Client: The target is a CENP-V/GFA domain-containing protein from the unclassified SAR116 cluster.

Target sequence: MKHYTGGCHCGQVRYQTSAELRPIIICHCRDCMKIIGNSIAATSAPEAEVEITETSLKWYRSSEIAERGFCSHCGASLFYRPTGTGRLAITAGTLDDASGLSCVGQIYAVSHPGFSPLPEGLQHVDDLYHQNKQTSDDDSSRW

Starting binder: SSSSSDEAVEELMKNFSKEELKFIVEDMFDFARERLASLARKGDGDGDEEEIEELEEMIEFILALMSYLS

Predicted complex (target, then binder):
Amino acid sequence: MKHYTGGCHCGQVRYQTSAELRPIIICHCRDCMKIIGNSIAATSAPEAEVEITETSLKWYRSSEIAERGFCSHCGASLFYRPTGTGRLAITAGTLDDASGLSCVGQIYAVSHPGFSPLPEGLQHVDDLYHQNKQTSDDDSSRW
Amino acid sequence: SSSSSDEAVEELMKNFSKEELKFIVEDMFDFARERLASLARKGDGDGDEEEIEELEEMIEFILALMSYLS
């Protein structure tokens, strides 16, 4: 049974969980870019199953529907908490040992500012949305 | 529309398990909603109308995928 631990750079925010962490997904959206300074690579677990021990954890309400957890001492971004989901996203780089996780996809690649190449060999899920939107106009039943 | 959505789902199922897809579309949903909320809070921003409309259409597509995967 896998047990995960992690935390910020200075050690003042630590977390642990025995929940199964989902595969890592990379998000290139503009809000992630502005908050992290890059894309976010994240996993998640049910929030109730993540134990947090901290002295410096703060929450930035980034929108009406989400909060971003960070260490106010060292600046590390650790968590994304979407309202009403019961799940807590965890930045993959703050895990002590991520060797049991794989990155399986990326989303919002079109929002990437272009300062680096996108990860190669990783499926772009939102590209299928754009393909679907363009091809739906060819449906003759809908003319 | 149905044929394009079926093809998109079929292609995704070749590369992802159903469980993986559920997590992927949930993340897409969360971040799209947050982007939309951010643009609405910015208020009367010039040129935001096209992005808002695109996000609303994308959210409809995501909801259809979530329903299929449920």

Consultant: All structures and changes in binding discussed here are computed predictions, not measurements.

Client: The first change is E20Y. Binder Glu20, in helix 2, grazes target Pro23 and Val104. I claim this variant binds better than the starting design, our template. Agree or disagree?

Consultant: Disagree; it is predicted to bind far worse, with no reliable placement on the target. The ring may be too bulky here, though such light contacts hardly explain the drop.

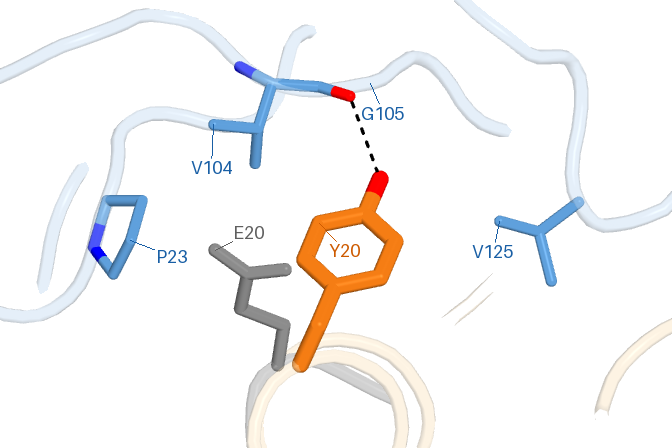
E20Y near target Pro23 and Val104, with the old side chain gray, the new one orange and target residues blue. Here and below, any dashes link polar atoms that lie close in one sampled model; only those that persist from model to model count as bonds in the text.

Client: Binder Ser4, in helix 1, brushes target Asn132 and Ser136, while Ile62, in helix 3, brushes target Tyr108. Should I expect S4D/I62Q to leave binding intact or change it?

Consultant: Leave it intact, by prediction. Asp4 finds no lasting partner, and Gln62 hydrogen-bonds to target Tyr108 without net benefit.

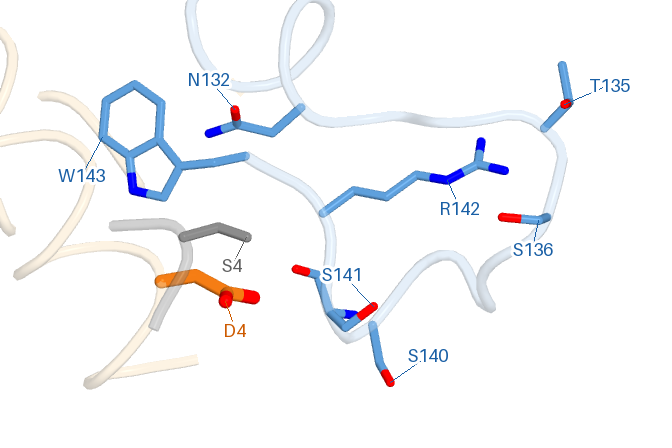
S4D near target Asn132 and Ser136.

Client: Binder Arg35, in helix 2, packs against target Arg30. Does R35L raise, lower or preserve binding?

Consultant: It lowers predicted binding. Leucine only skims target Cys29, Arg30 and Asp31, and binder Glu34 now lies near that aspartate. The arginine may have been offsetting this negative charge.

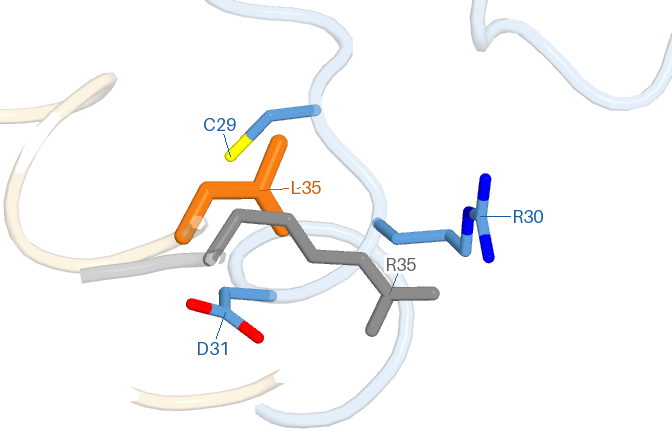
R35L beside target Cys29, Arg30 and Asp31.

Client: Binder Ser1, at the chain's start, has no stable contact, and Phe29, in helix 2, just reaches target Tyr108. Is S1A/F29A a good or bad idea?

Consultant: Bad idea; predicted binding drops. Neither alanine engages the target, and binder Arg33 loses target Ile65. Phe29 might support the binder's fold, but the changes are not separated.

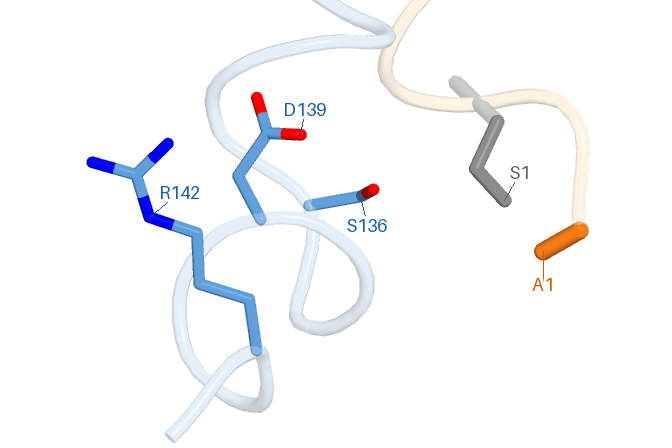
S1A with target Ser136, Asp139 and Arg142.

Client: Binder Asn15, in helix 1, rests on target Gln123, and Ser38, in helix 2, grazes target Asp31. What does N15Q/S38H do to the strength of the complex?

Consultant: Nothing notable is predicted. Gln15 and His38 keep those same contacts, so these polar swaps seem to add little.

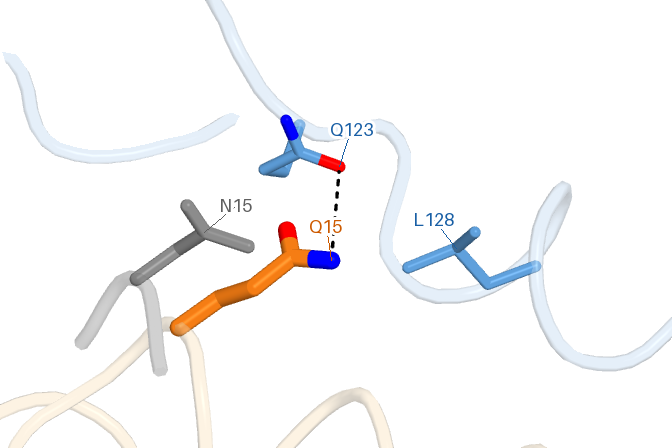
N15Q beside target Gln123 and Leu128.

Client: Binder Glu34, in helix 2, hydrogen-bonds to target Ser62, Ser63 and Tyr80, packs against Ile65 and forms a salt bridge with Arg68. Is the E34K variant stronger or weaker than the template?

Consultant: Much weaker in the prediction, with no dependable binding mode. Lysine cannot accept those hydrogen bonds and would probably repel target Arg68.

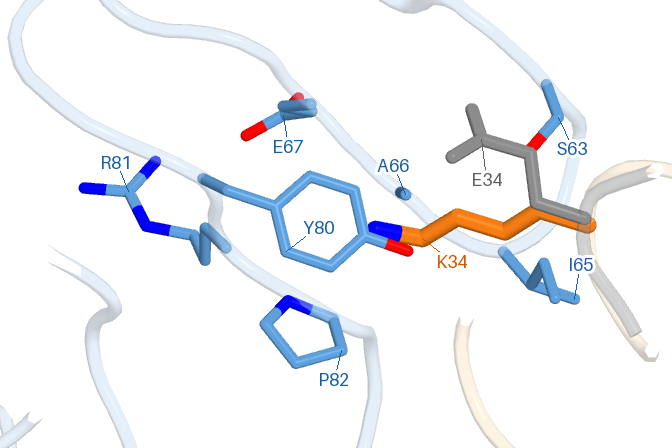
E34K laid onto the template's pose, near target Ser63, Ile65 and Tyr80.

Client: Binder Met28, in helix 2, lies against target Ile107, Tyr108, Val125 and Asp126, with a backbone hydrogen bond to Tyr108. Binder Glu57, in helix 3, pairs with target Lys133. I claim M28K/E57V improves binding. Do you agree?

Consultant: No, it is predicted to be far worse, and its position is uncertain. Putting a charge into a largely hydrophobic patch is a likely cause, though removing the salt bridge may contribute.

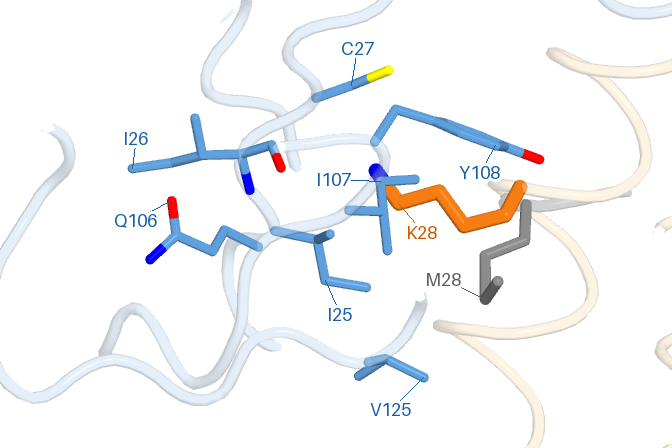
M28K laid onto the template's pose, near target Ile107, Tyr108 and Val125.

Client: In helix 2, binder Phe31 sits against target Cys27, Cys29, Cys32, Tyr80 and Tyr108, while Ala32 brushes Tyr108. Would F31G/A32Y leave binding intact?

Consultant: It changes predicted binding greatly for the worse, leaving no convincing complex. Glycine removes a well-packed ring and can loosen a helix, while tyrosine may crowd the interface. Either could be responsible.

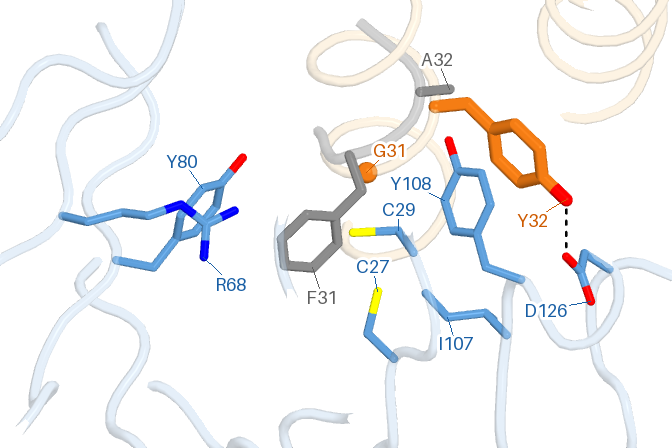
F31G/A32Y among target Cys27, Cys29, Tyr80 and Tyr108.

Client: Back to binder Arg35, which leans on target Arg30. Indicate whether R35Y raises, lowers or preserves binding.

Consultant: It lowers computed binding. Tyrosine packs against target Cys29 and Arg30, but binder Phe31 loses Cys29, and Glu34 again approaches target Asp31. As with leucine, hydrophobic contact seems a poor substitute for positive charge.

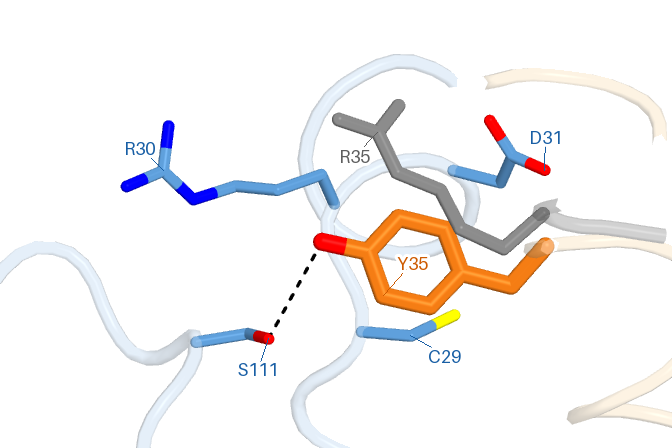
R35Y beside target Cys29, Arg30 and Asp31.

Client: Binder Met58, in helix 3, contacts target Tyr108 and Tyr129. Is M58H a good or bad idea?

Consultant: Good idea; predicted affinity rises, and this becomes the template. Histidine hydrogen-bonds to target Tyr108 and packs against it and Asp127, suggesting that a compact polar ring suits the site. Elsewhere, binder Glu26 and Asp30 gain salt bridges to target Arg87, while Glu57 loses its bridge to Lys133.

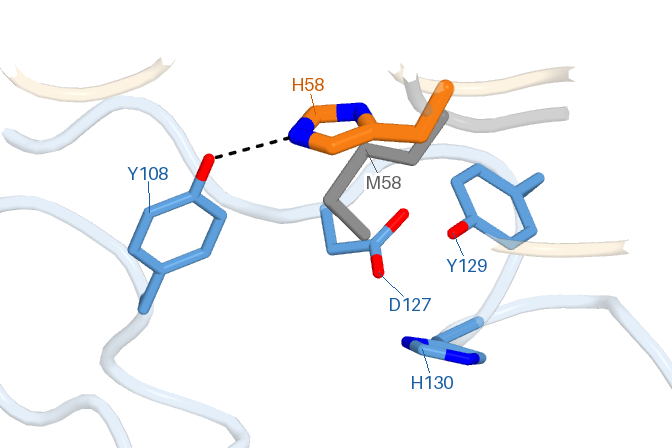
M58H with target Tyr108, Asp127 and Tyr129.

Client: With binder His58 now against target Tyr108 and Asp127, what does H58R do to the complex?

Consultant: It weakens it sharply in the model. Arginine forms a salt bridge with target Asp126 and hydrogen bonds with Tyr129 and His130, but the hydrogen bond to Tyr108 disappears, as does binder Glu26's bridge to target Arg87. The longer side chain may shift the whole fit.

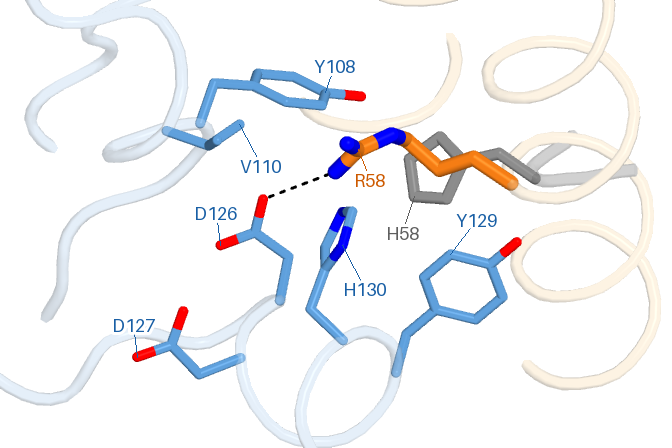
H58R with target Tyr108, Asp126, Tyr129 and His130.

Client: Binder Ala37, in helix 2, lightly touches target Ser63 and Ile65. Is the A37K variant stronger or weaker than the template?

Consultant: Weaker, as modelled. Lysine only skims target Ser63 and Glu64, while binder Phe23 loses target Pro23 and Glu26 loses Arg87. The local contacts offer no clear explanation.

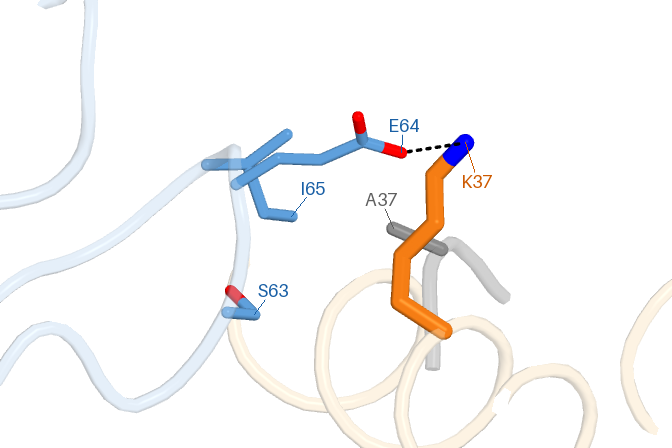
A37K near target Ser63, Glu64 and Ile65.

Client: In helix 1, binder Ala8 has no regular partner, and Asn15 rests on target Gln123. I claim A8I/N15R beats the template. Agree or disagree?

Consultant: Agree, it is predicted to bind better and becomes the template. Ile8 packs against target Asn132. Arg15 contacts target Gln123 and Leu128, hydrogen-bonds to the His124 backbone and forms a salt bridge with Asp127. Greater reach probably anchors this helix, but neither change can take sole credit.

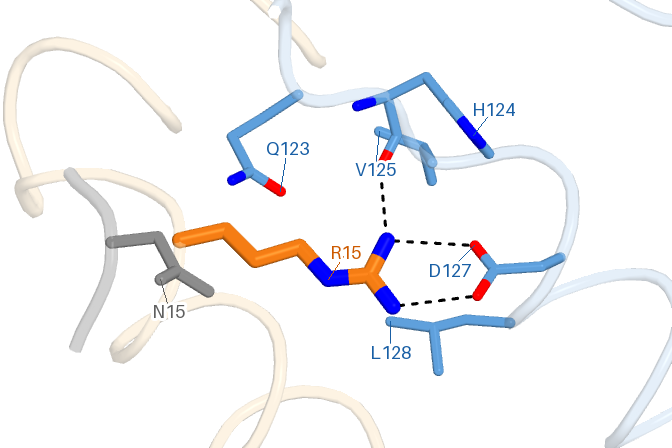
N15R with target Gln123, His124, Asp127 and Leu128.

Client: Binder Glu34 still bonds to target Ser62, Ser63, Tyr80 and Arg68, and Phe61, in helix 3, lies on target Tyr129. Should I expect E34K/F61R to alter binding?

Consultant: Yes, much for the worse by prediction, with no trustworthy arrangement. E34K alone did that earlier, so this says little about Arg61.

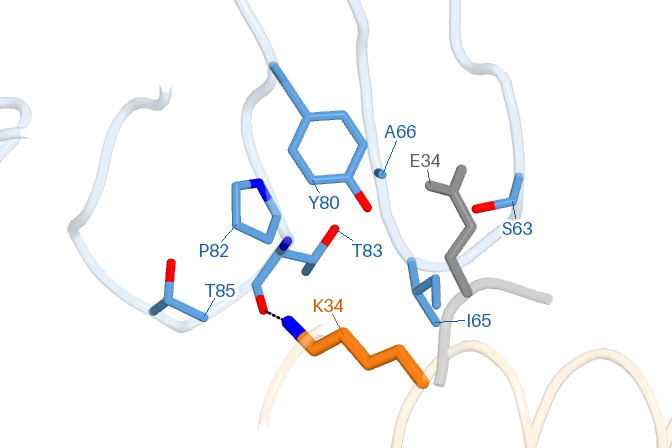
E34K near target Ser63, Ile65 and Tyr80.

Client: Binder Ile62 makes only glancing contact with target Tyr108. Does I62A raise, lower or preserve binding?

Consultant: It lowers predicted binding. Alanine loses that contact, while binder Ser4 and Glu26 lose their bonds to target Asn132 and Arg87. Since glutamine was tolerated alongside S4D, size may matter more than hydrophobicity here.

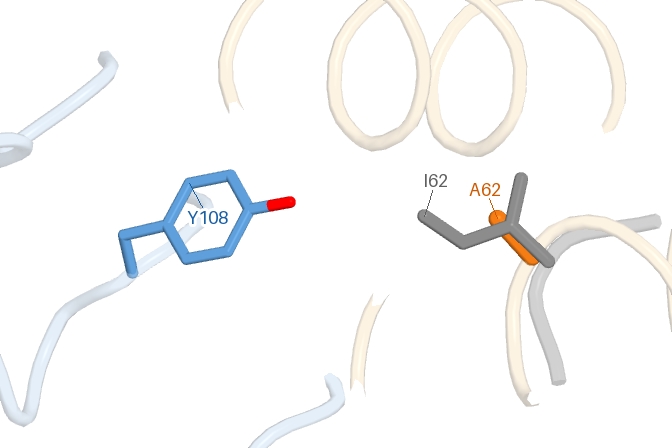
I62A near target Tyr108.

Client: Binder Glu34 has its polar bonds to target Ser62, Ser63, Tyr80 and Arg68, and also packs against Ile65 and Ala66. Is E34D a good or bad idea?

Consultant: Good idea; computed affinity rises, making this the template. Aspartate keeps those polar bonds but lets go of target Ile65. Binder Asp30 gains a backbone hydrogen bond to target Tyr80, and Glu51 engages target Arg142 and Trp143. The shorter acid may seat the binder more snugly while retaining the charge that lysine reverses.

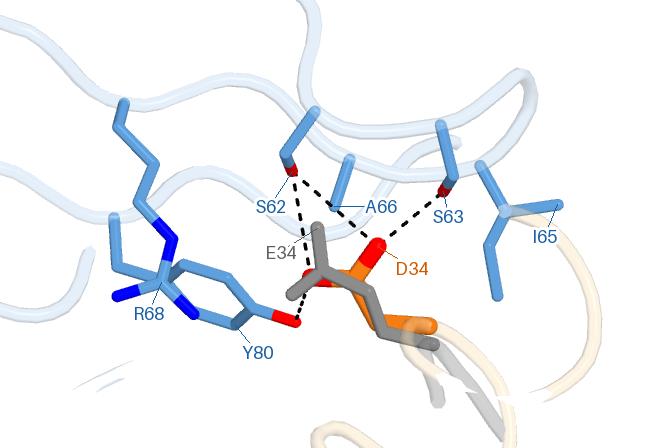
E34D among target Ser62, Ser63, Arg68 and Tyr80.

Client: Binder Phe23, in helix 2, covers target Arg22 and Pro23. What does F23E do to the strength of the complex?

Consultant: It weakens it greatly in the prediction. Glutamate touches target Arg22 without a salt bridge and loses Pro23, while binder Asp34 loses its hydrogen bond to target Ser62. This loop apparently favors a broad nonpolar face over an opposite charge.

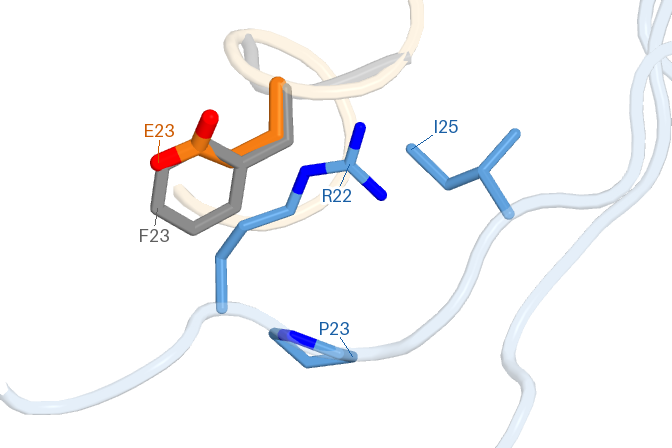
F23E beside target Arg22, Pro23 and Ile25.

Client: Binder Ser4 now hydrogen-bonds to target Asn132. Is the S4E variant stronger or weaker than the template?

Consultant: Neither; it is predicted to be about on par. Glutamate makes the same bond, and this peripheral position seems to tolerate different polar residues.

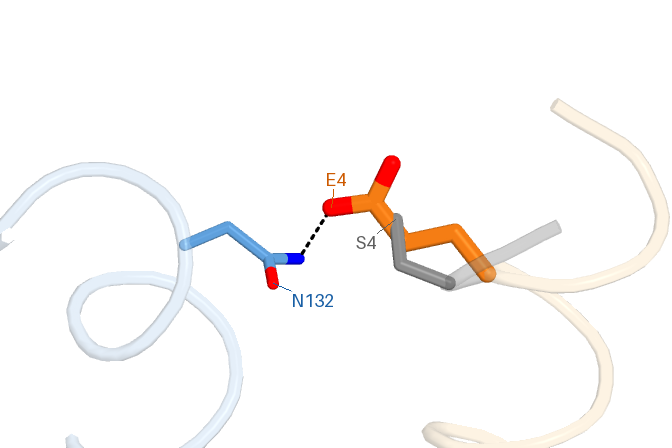
S4E beside target Asn132.

Client: Binder Arg33, in helix 2, packs against target Ile65. I claim the R33A variant binds better. Agree or disagree?

Consultant: Disagree; predicted binding is about equal. Alanine only grazes target Ile65, and binder Ala32 picks up target Trp143. The arginine's packing appears dispensable.

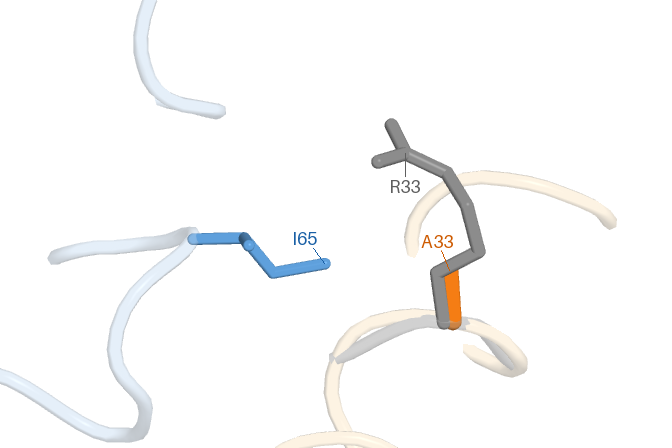
R33A beside target Ile65.

Client: Which design is best overall?

Consultant: The template carrying A8I/N15R/E34D/M58H. It is predicted to bind far better than the starting design, with a confidently modelled interface.

Final binder: SSSSSDEIVEELMKRFSKEELKFIVEDMFDFARDRLASLARKGDGDGDEEEIEELEEHIEFILALMSYLS

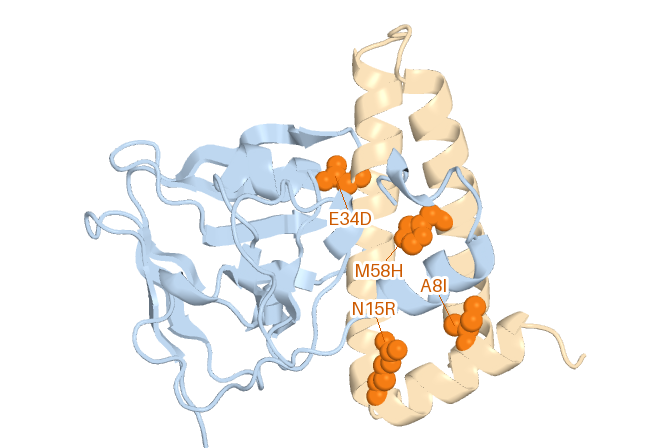
The final complex, with the target pale blue, the binder pale orange and side chains that differ from the start as orange spheres.

Client: What does this target want from a binder?

Consultant: The predictions favor a helix 2 that combines hydrophobic packing with well-placed charges. Binder Phe23 covers target Arg22 and Pro23, Met28 meets Ile107, Tyr108 and Val125, and Phe31 sits against the cysteines and Tyr80, although the evidence for Met28 and Phe31 comes from paired changes. Binder position 34 favors an acid, preferably aspartate, facing target Ser62, Ser63, Tyr80 and Arg68. Position 35 favors arginine, which in the final design pairs with target Asp31.

On the flanking helices, the predictions favor histidine at binder position 58 against target Tyr108, something larger than alanine at 62, and Ile8 together with Arg15 along the target stretch from Gln123 to Asn132. Binder positions 4 and 33 look more forgiving.

They disfavor lysine at binder positions 34 and 37, arginine at 58, tyrosine at 20, glutamate at 23, and leucine or tyrosine at 35. Charging Met28 or removing the ring of Phe31 also looks risky.